Substitutions in a minibinder against peptidase S24

The target was a bacterial peptidase S24, possibly a single domain of it.

Target sequence: MTRHIDRIRLKNLARLVAEAGSVSELARRAAVSGSNLSHVRAGTPYASGSPRRMGDRLAAKIERAMGKPPGWMNEEHPVEHGPFPPGTGQPVLSWVRAGDWTEARELPANTERLHCPEPCGPGTFVLKVAGESMAPAFPEGDYIFVDPDVPAEHGSYVVVRRADDGAATFKQLVVENGRRYLKAANPAWPEPIVEAEADTAVCGVVVFQGRPTRAPR

Starting binder sequence: MKVEVVAGYEYRIFGPDKLAAVLSLLDYFIELYAPDGPLSYPNPEELADLFRKDEFTETVLVDLDEDYRLRVDMTKKDGVVDVTFELERLR

A model of the two together, with the target as the first chain:
Amino acid sequence: MTRHIDRIRLKNLARLVAEAGSVSELARRAAVSGSNLSHVRAGTPYASGSPRRMGDRLAAKIERAMGKPPGWMNEEHPVEHGPFPPGTGQPVLSWVRAGDWTEARELPANTERLHCPEPCGPGTFVLKVAGESMAPAFPEGDYIFVDPDVPAEHGSYVVVRRADDGAATFKQLVVENGRRYLKAANPAWPEPIVEAEADTAVCGVVVFQGRPTRAPR
Amino acid sequence: MKVEVVAGYEYRIFGPDKLAAVLSLLDYFIELYAPDGPLSYPNPEELADLFRKDEFTETVLVDLDEDYRLRVDMTKKDGVVDVTFELERLR
Repeated sequence: MTRHIDRIRLKNLARLVAEAGSVSELARRAAVSGSNLSHVRAGTPYASGSPRRMGDRLAAKIERAMGKPPGWMNEEHPVEHGPFPPGTGQPVLSWVRAGDWTEARELPANTERLHCPEPCGPGTFVLKVAGESMAPAFPEGDYIFVDPDVPAEHGSYVVVRRADDGAATFKQLVVENGRRYLKAANPAWPEPIVEAEADTAVCGVVVFQGRPTRAPR
Repeated sequence: MKVEVVAGYEYRIFGPDKLAAVLSLLDYFIELYAPDGPLSYPNPEELADLFRKDEFTETVLVDLDEDYRLRVDMTKKDGVVDVTFELERLR
């Protein structure tokens, strides 16, 4: 039978294991047996059949090791969930690989994937914004979802392949008098607008941008 | 007493089906924070009417349970929707 405090402590233990990176690392920091900590987390019974539970002494050791105030393990704490819904994800690519991306390319098994909340085409890929050319609208570290099948129009944010090295770059498309320009969103960028060559290869259009944040009121 | 913001998520939506994206996110956060169902849910037809406007600024509060609510701030301008989800603790 699981008491309310035992459930709270198990939730908090799982959180602190994630913060430490592993059960072994948490056990090392807390100077406790890693095997005992694993059994407590799993609820492995004693020979008597009673489930192993986190006692007050173990809870206090973990609190101190992880810099939490006394009693922290006994209280519910709000958790921040990931910003993207679960599901079959779109691959996160490097800017170099995005320049010639197709959905048919084989990617490493450990490729990060993020699910796009907006309906998007099967060739959609994800980039992590780097640098300052699109700040502040697209701050470094944001994720952008890029769909190759969406037509680029005036005002679209586009990923284009550079002619010189084949790598992708990120700009806003401006169409004026039938001529196409690529504009950096950062007004302080040294060359903020450049006319696109007629054969400029558009890799895709940005359809979604996201990150966790605490919005000002 | 003062409402405490305990988690926040910010998005910008450029694609053609902006309402679908917002509803997908809303349903995701409701399932996470109120798996037995929220105390209130925004009227989908009122949201659809709102998103047909060229520009708007709107706040929706979704009561999750007696302790928490979800605050959804939305701004549509220049064909782009900015949306922020905040989990607020009420006590």

All structures and binding effects here were predicted by a model, and experiments might show otherwise.

Mutant 1. Binder phenylalanine 29, a helix residue that only grazed target Pro83, was changed to leucine. This was predicted to improve binding over the starting design, and the mutant became the baseline. Leu29 made no lasting contact, while binder Leu25 traded target Phe208 for Phe84. The benefit may have come indirectly, through repacking around the smaller side chain.

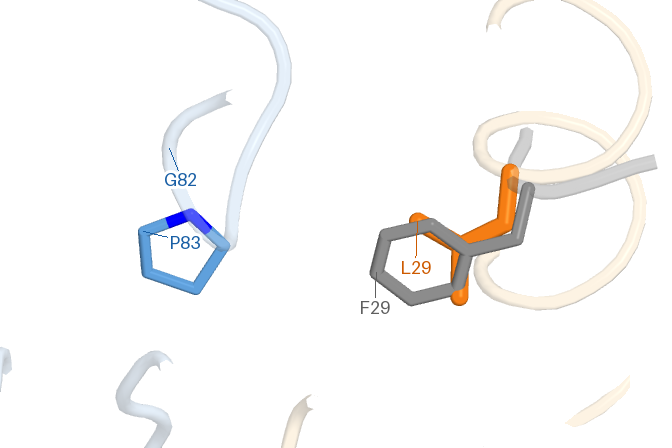
Phenylalanine 29 to leucine, with the old side chain in gray, the new one in orange, and target Gly82 and Pro83 in blue. The close-ups each come from a single predicted structure, whose polar contacts are dashed; some don't hold up in repeat predictions, and the text doesn't count them.

Mutant 2. Binder glycine 15, in a loop that formed a backbone hydrogen bond with target Val207, became threonine. Predicted affinity increased, and the substitution was kept. Thr15 lost that bond but rested against target Val207 and Phe208, probably covering hydrophobic surface that glycine could not.

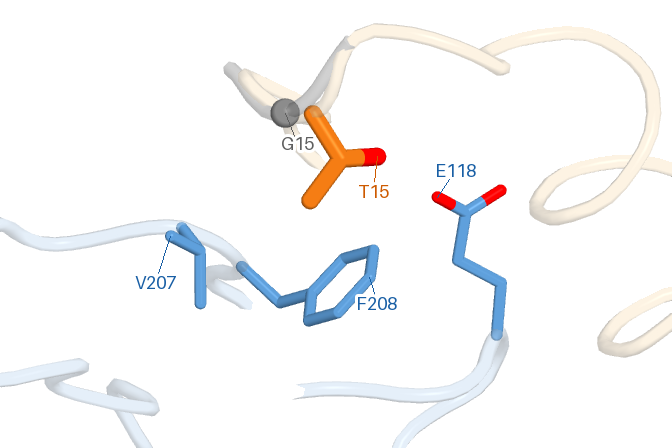
Glycine 15 to threonine, beside target Glu118, Val207 and Phe208.

Mutant 3. In the binder's first strand, glutamate 4, which formed a salt bridge with target Arg217, was changed to arginine. Predicted affinity stayed about level, so the baseline stood. Arg4 found no stable partner, suggesting that the salt bridge had contributed little.

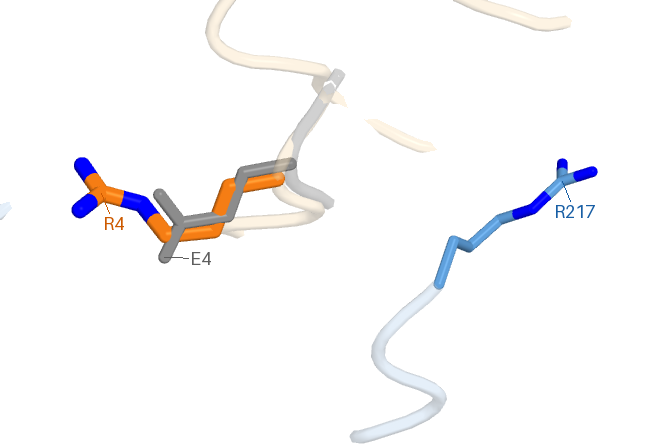
Glutamate 4 to arginine, with target Arg217.

Mutant 4. Binder tyrosine 11 became arginine. From the first strand, the tyrosine had touched target Pro83, Phe84 and Gly210 and hydrogen-bonded to the Pro83 backbone. By the model, this mutant was far less likely to bind, and it was dropped. It could not be placed reliably on the target, so its contacts were unknown. A charged group was probably a poor replacement for a ring in these largely nonpolar surroundings.

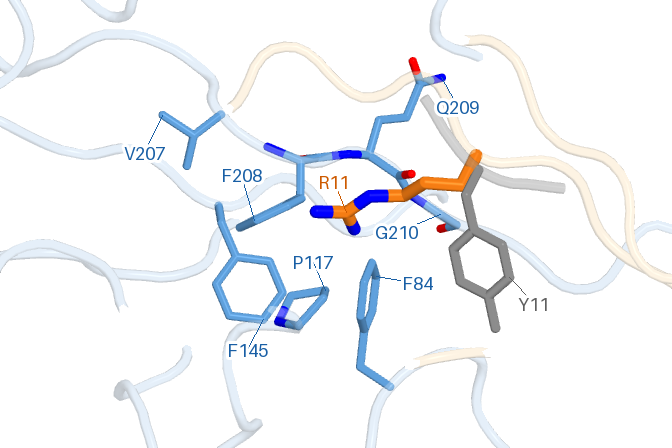
Tyrosine 11 to arginine, overlaid on the baseline's pose among target residues including Phe84, Pro117, Phe145 and Phe208.

Mutant 5. The binder took three substitutions: valine 6 to glutamate, tyrosine 11 to phenylalanine and asparagine 43 to aspartate. Val6 had brushed target Pro78 and Ala215, Tyr11 had the contacts just described, and loop residue Asn43 had no regular partner. The predicted effect was strongly negative, and none was retained. The binder shifted, with Phe11 against target Phe84, Pro117 and Gly210, while binder Tyr28 lost its hydrogen bonds to the target backbone. Removing the Tyr11 hydroxyl may have mattered, but so may the added negative charges.

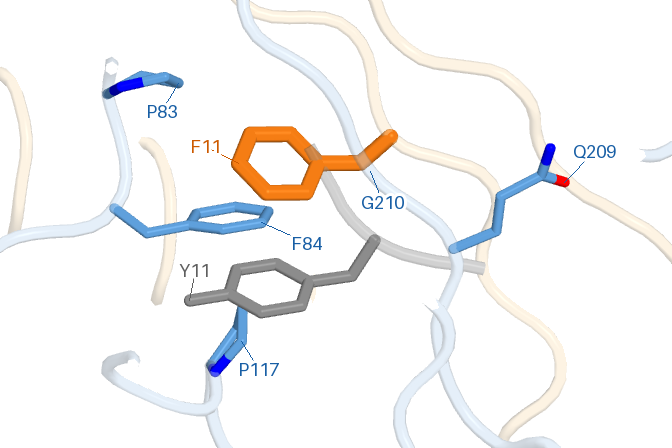
Tyrosine 11 to phenylalanine, near target Pro83, Phe84, Pro117 and Gly210.

Mutant 6. Tyrosine 68, in the binder's third strand and in faint contact with target Glu76, was changed to glutamine. The predicted effect was roughly neutral, leaving the baseline in place. Gln68 did not engage the target, consistent with a peripheral position.

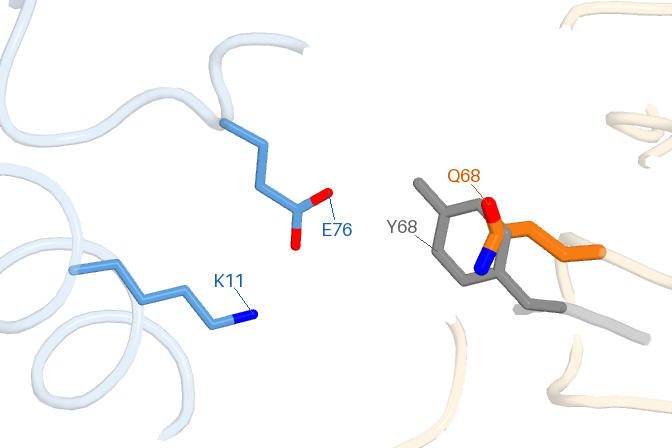
Tyrosine 68 to glutamine, with target Lys11 and Glu76.

Mutant 7. Binder glutamate 10 was changed to tyrosine, and aspartate 67 to tryptophan. Glu10, in the first strand, had lain against target Arg211 and Thr213 and shared a backbone hydrogen bond with Arg211; loop residue Asp67 had no lasting contact. The pair was predicted to improve binding and entered the baseline. Tyr10 kept the bond and the packing with target Arg211, while Trp67 remained unengaged. These contacts did not explain the gain or reveal which substitution caused it.

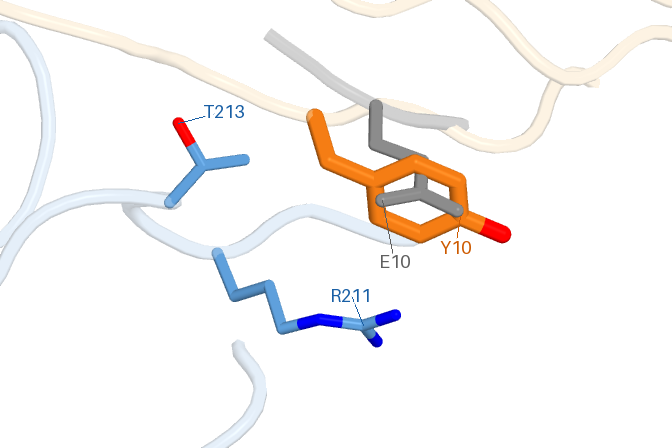
Glutamate 10 to tyrosine, alongside target Arg211 and Thr213.

Mutant 8. This binder combined tyrosine 28 to glutamine, aspartate 36 to valine and aspartate 65 to glutamate. Helix residue Tyr28 had touched target Pro85 and His115 and hydrogen-bonded to the Pro86 backbone. Asp36 had no steady partner, and Asp65 formed a salt bridge with target Lys11. Predicted affinity decreased sharply, and the mutant was discarded. In a shifted pose, Gln28 merely skimmed target Phe84, although Glu65 kept the bridge and Val36 reached target Leu10, Arg41 and Ala42. Loss of the aromatic ring was a plausible cause, though it was not tested alone.

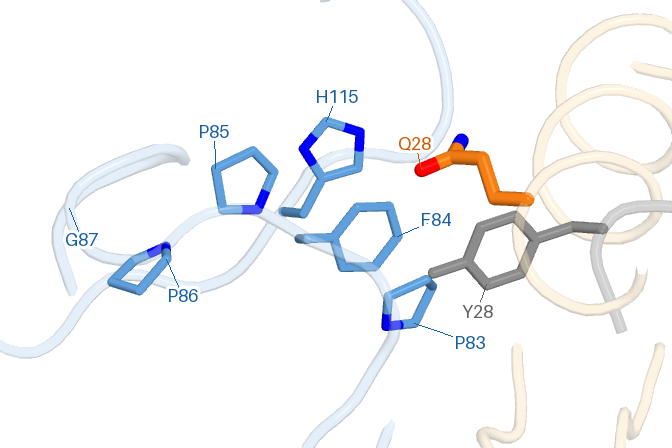
Tyrosine 28 to glutamine, by target Pro83 through Gly87 and His115.

Mutant 9. Binder threonine 15 went to leucine, proline 35 to tryptophan and aspartate 65 to tyrosine. Thr15 had rested on target Val207 and Phe208, Pro35 had no settled contact, and Asp65 paired with target Lys11. By the model, the mutant was about as likely to bind as the baseline, which was retained. Leu15 additionally reached target Cys116, Pro117 and Glu118 and restored the backbone bond to Val207, but Tyr65 gave up the salt bridge. Gains and losses may have cancelled, or each may have been small.

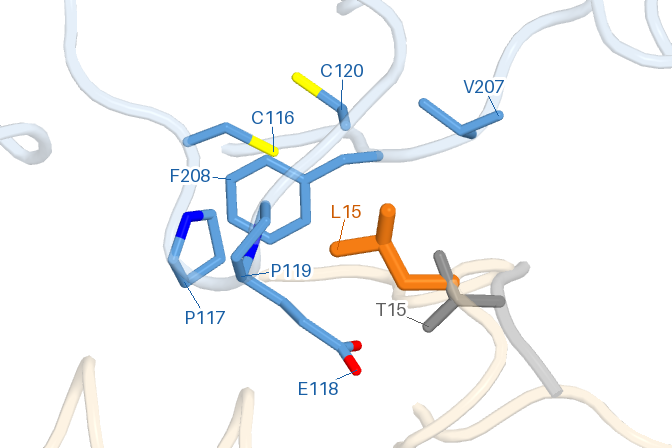
Threonine 15 to leucine, amid target Cys116 through Cys120, Val207 and Phe208.

Mutant 10. Binder tyrosine 10, which lay against target Arg211, became arginine, and proline 35, a loop residue without a regular partner, became valine. Together they were predicted to impair binding and were not kept. Arg10 preserved the backbone bond but placed its positive charge near target Arg211. Repulsion was a likely factor, though an effect of Val35 could not be excluded.

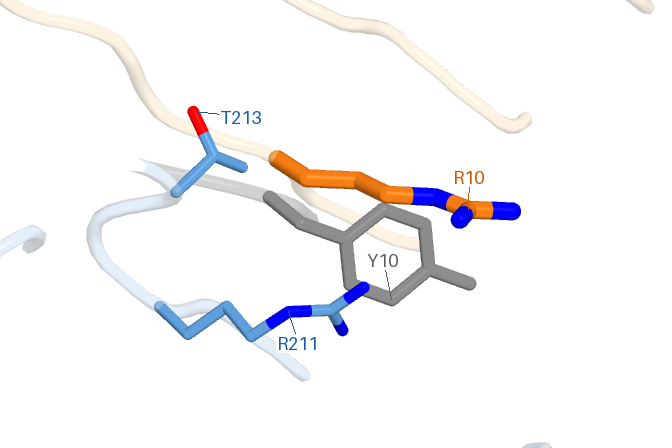
Tyrosine 10 to arginine, next to target Arg211 and Thr213.

Mutant 11. In the binder's first helix, serine 24 was changed to asparagine and leucine 25 to phenylalanine. Ser24 had hydrogen-bonded to the backbone of target Glu118, and Leu25 had leaned on target Pro117. A large decrease in predicted affinity ruled the pair out. Asn24 lost contact, Phe25 met target Phe84 and Pro117, and the binder moved, breaking the backbone bond from its Gly8 to target Thr213. The larger side chains may have fitted poorly between helix and target.

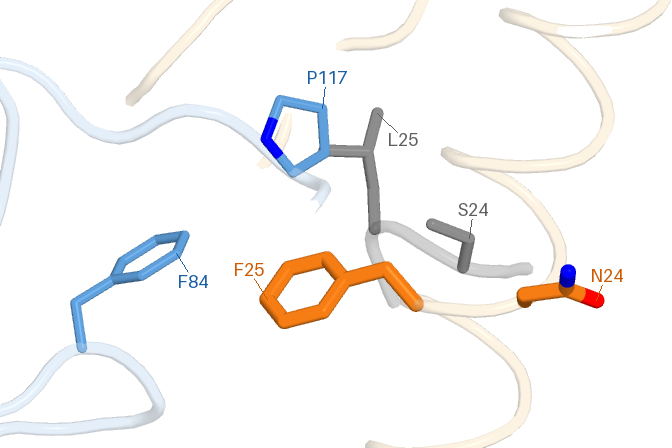
Serine 24 to asparagine and leucine 25 to phenylalanine, near target Phe84 and Pro117, with the old binder overlaid on the new pose.

Mutant 12. The binder received tyrosine 9 to phenylalanine, alanine 20 to lysine and tryptophan 67 to aspartate. Tyr9, in the first strand, had touched target Phe84 and Pro85, Ala20 had grazed target Glu118, and Trp67 had no stable contact. The predicted effect was positive, and all three were carried forward. The pose shifted, and Phe9 nestled among target His81, Gly82, Phe84, Leu114, Gly210, Arg211 and Pro212, while Lys20 and Asp67 added no contacts. Shedding the hydroxyl may have let the ring bury more fully, although that substitution was not isolated.

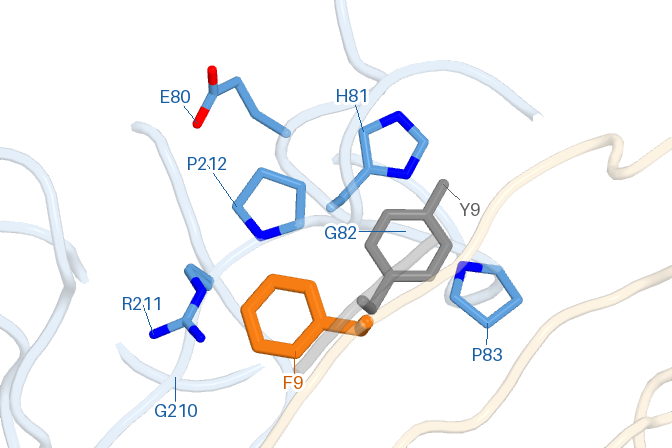
Tyrosine 9 to phenylalanine, with target Glu80 through Pro83 and Gly210 through Pro212.

Mutant 13. Binder serine 24, still bonded to the backbone of target Glu118, became histidine, and leucine 29, by now touching target Pro83 and Phe84, became isoleucine. The pair was predicted to impair binding severely, so the baseline held. His24 lay along target Pro117, Glu118 and Pro119 without the hydrogen bond, and Ile29 retained only Phe84. As in mutant 11, losing the small serine may have been costly, but both mutants carried a second substitution.

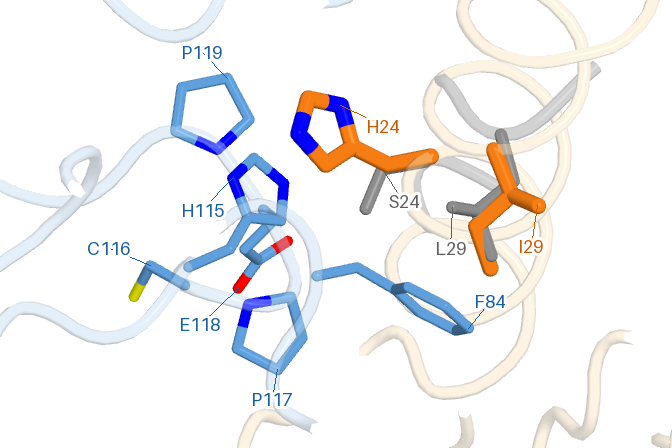
Serine 24 to histidine and leucine 29 to isoleucine, by target Phe84 and His115 through Pro119, with the old binder overlaid on the new pose.

Mutant 14. Alanine 7, in the binder's first strand against target Val79 and Gly82, was changed to isoleucine. This mutant was less likely to bind, by the model, and was set aside. Ile7 touched only Gly82, and binder Leu25 and Leu29 both lost target Phe84. The extra bulk probably disturbed how this target loop met the helix.

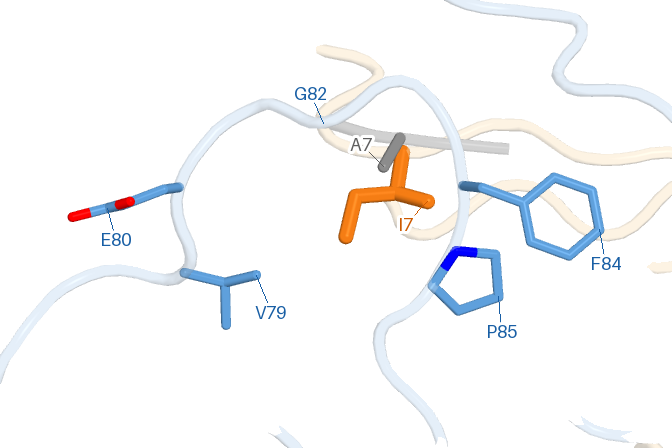
Alanine 7 to isoleucine, near target Val79, Gly82 and Phe84, with the old binder overlaid on the new pose.

Mutant 15. Binder alanine 7 went to proline, phenylalanine 9 to asparagine and glutamate 86 to threonine. Ala7 had touched target Val79 and Gly82, Phe9 had occupied the site around target Phe84, Leu114 and Pro212, and Glu86 had formed a salt bridge with target Arg217. Predicted affinity decreased greatly, and the substitutions were rejected. The binder shifted, Pro7 and Asn9 made only glancing contacts, and the bridge disappeared. Lost ring packing, a strand distorted by proline and the missing charge pair could each have contributed.

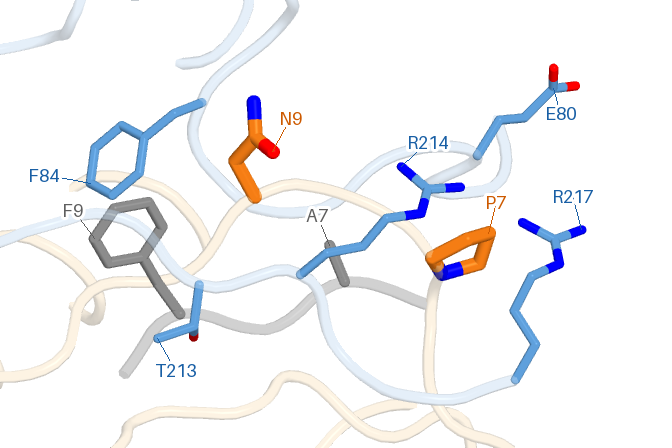
Alanine 7 to proline and phenylalanine 9 to asparagine, near target Glu80, Phe84 and Thr213, with the old binder overlaid on the new pose.

The best design was mutant 12, which by the model was far more likely to bind than the start. It carried tyrosine 9 to phenylalanine, glutamate 10 to tyrosine, glycine 15 to threonine, alanine 20 to lysine and phenylalanine 29 to leucine, with position 67 back at its original aspartate.

Final binder sequence: MKVEVVAGFYYRIFTPDKLKAVLSLLDYLIELYAPDGPLSYPNPEELADLFRKDEFTETVLVDLDEDYRLRVDMTKKDGVVDVTFELERLR

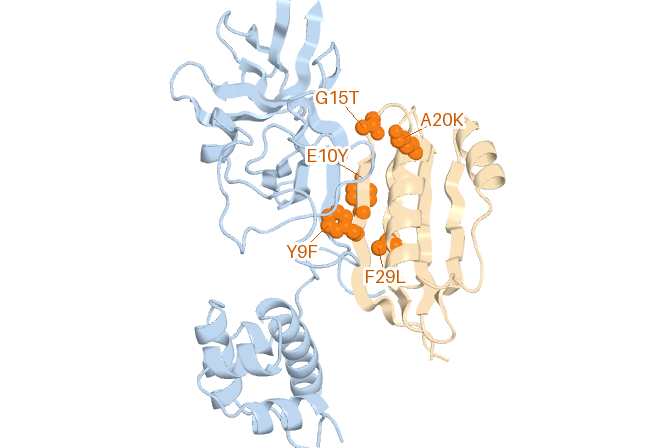
The final complex, with the target in pale blue, the binder in pale orange and the side chains that differ from the start as orange spheres.

The predictions favored a binder that paired with the target's strand, using backbone hydrogen bonds from binder positions 8, 10, 12 and 14 to target Thr213, Arg211, Gln209 and Val207. Along this stretch, the preferred design had small alanine at 7, phenylalanine at 9, tyrosines at 10 and 11, and a side chain such as threonine at 15 to cover target Val207 and Phe208. Binder Phe14, never varied, lay against target Phe138 and Tyr157. On the helix, the favored set was a hydrogen-bonding serine at 24, leucines at 25 and 29, and tyrosine at 28, facing the target loops around Phe84 and Pro117.

The predictions argued most directly against arginine at binder position 11 and bulk at 7. Combined substitutions also cautioned against positive charge at 10, larger residues at 24, and polar replacements for the rings at 9 and 28.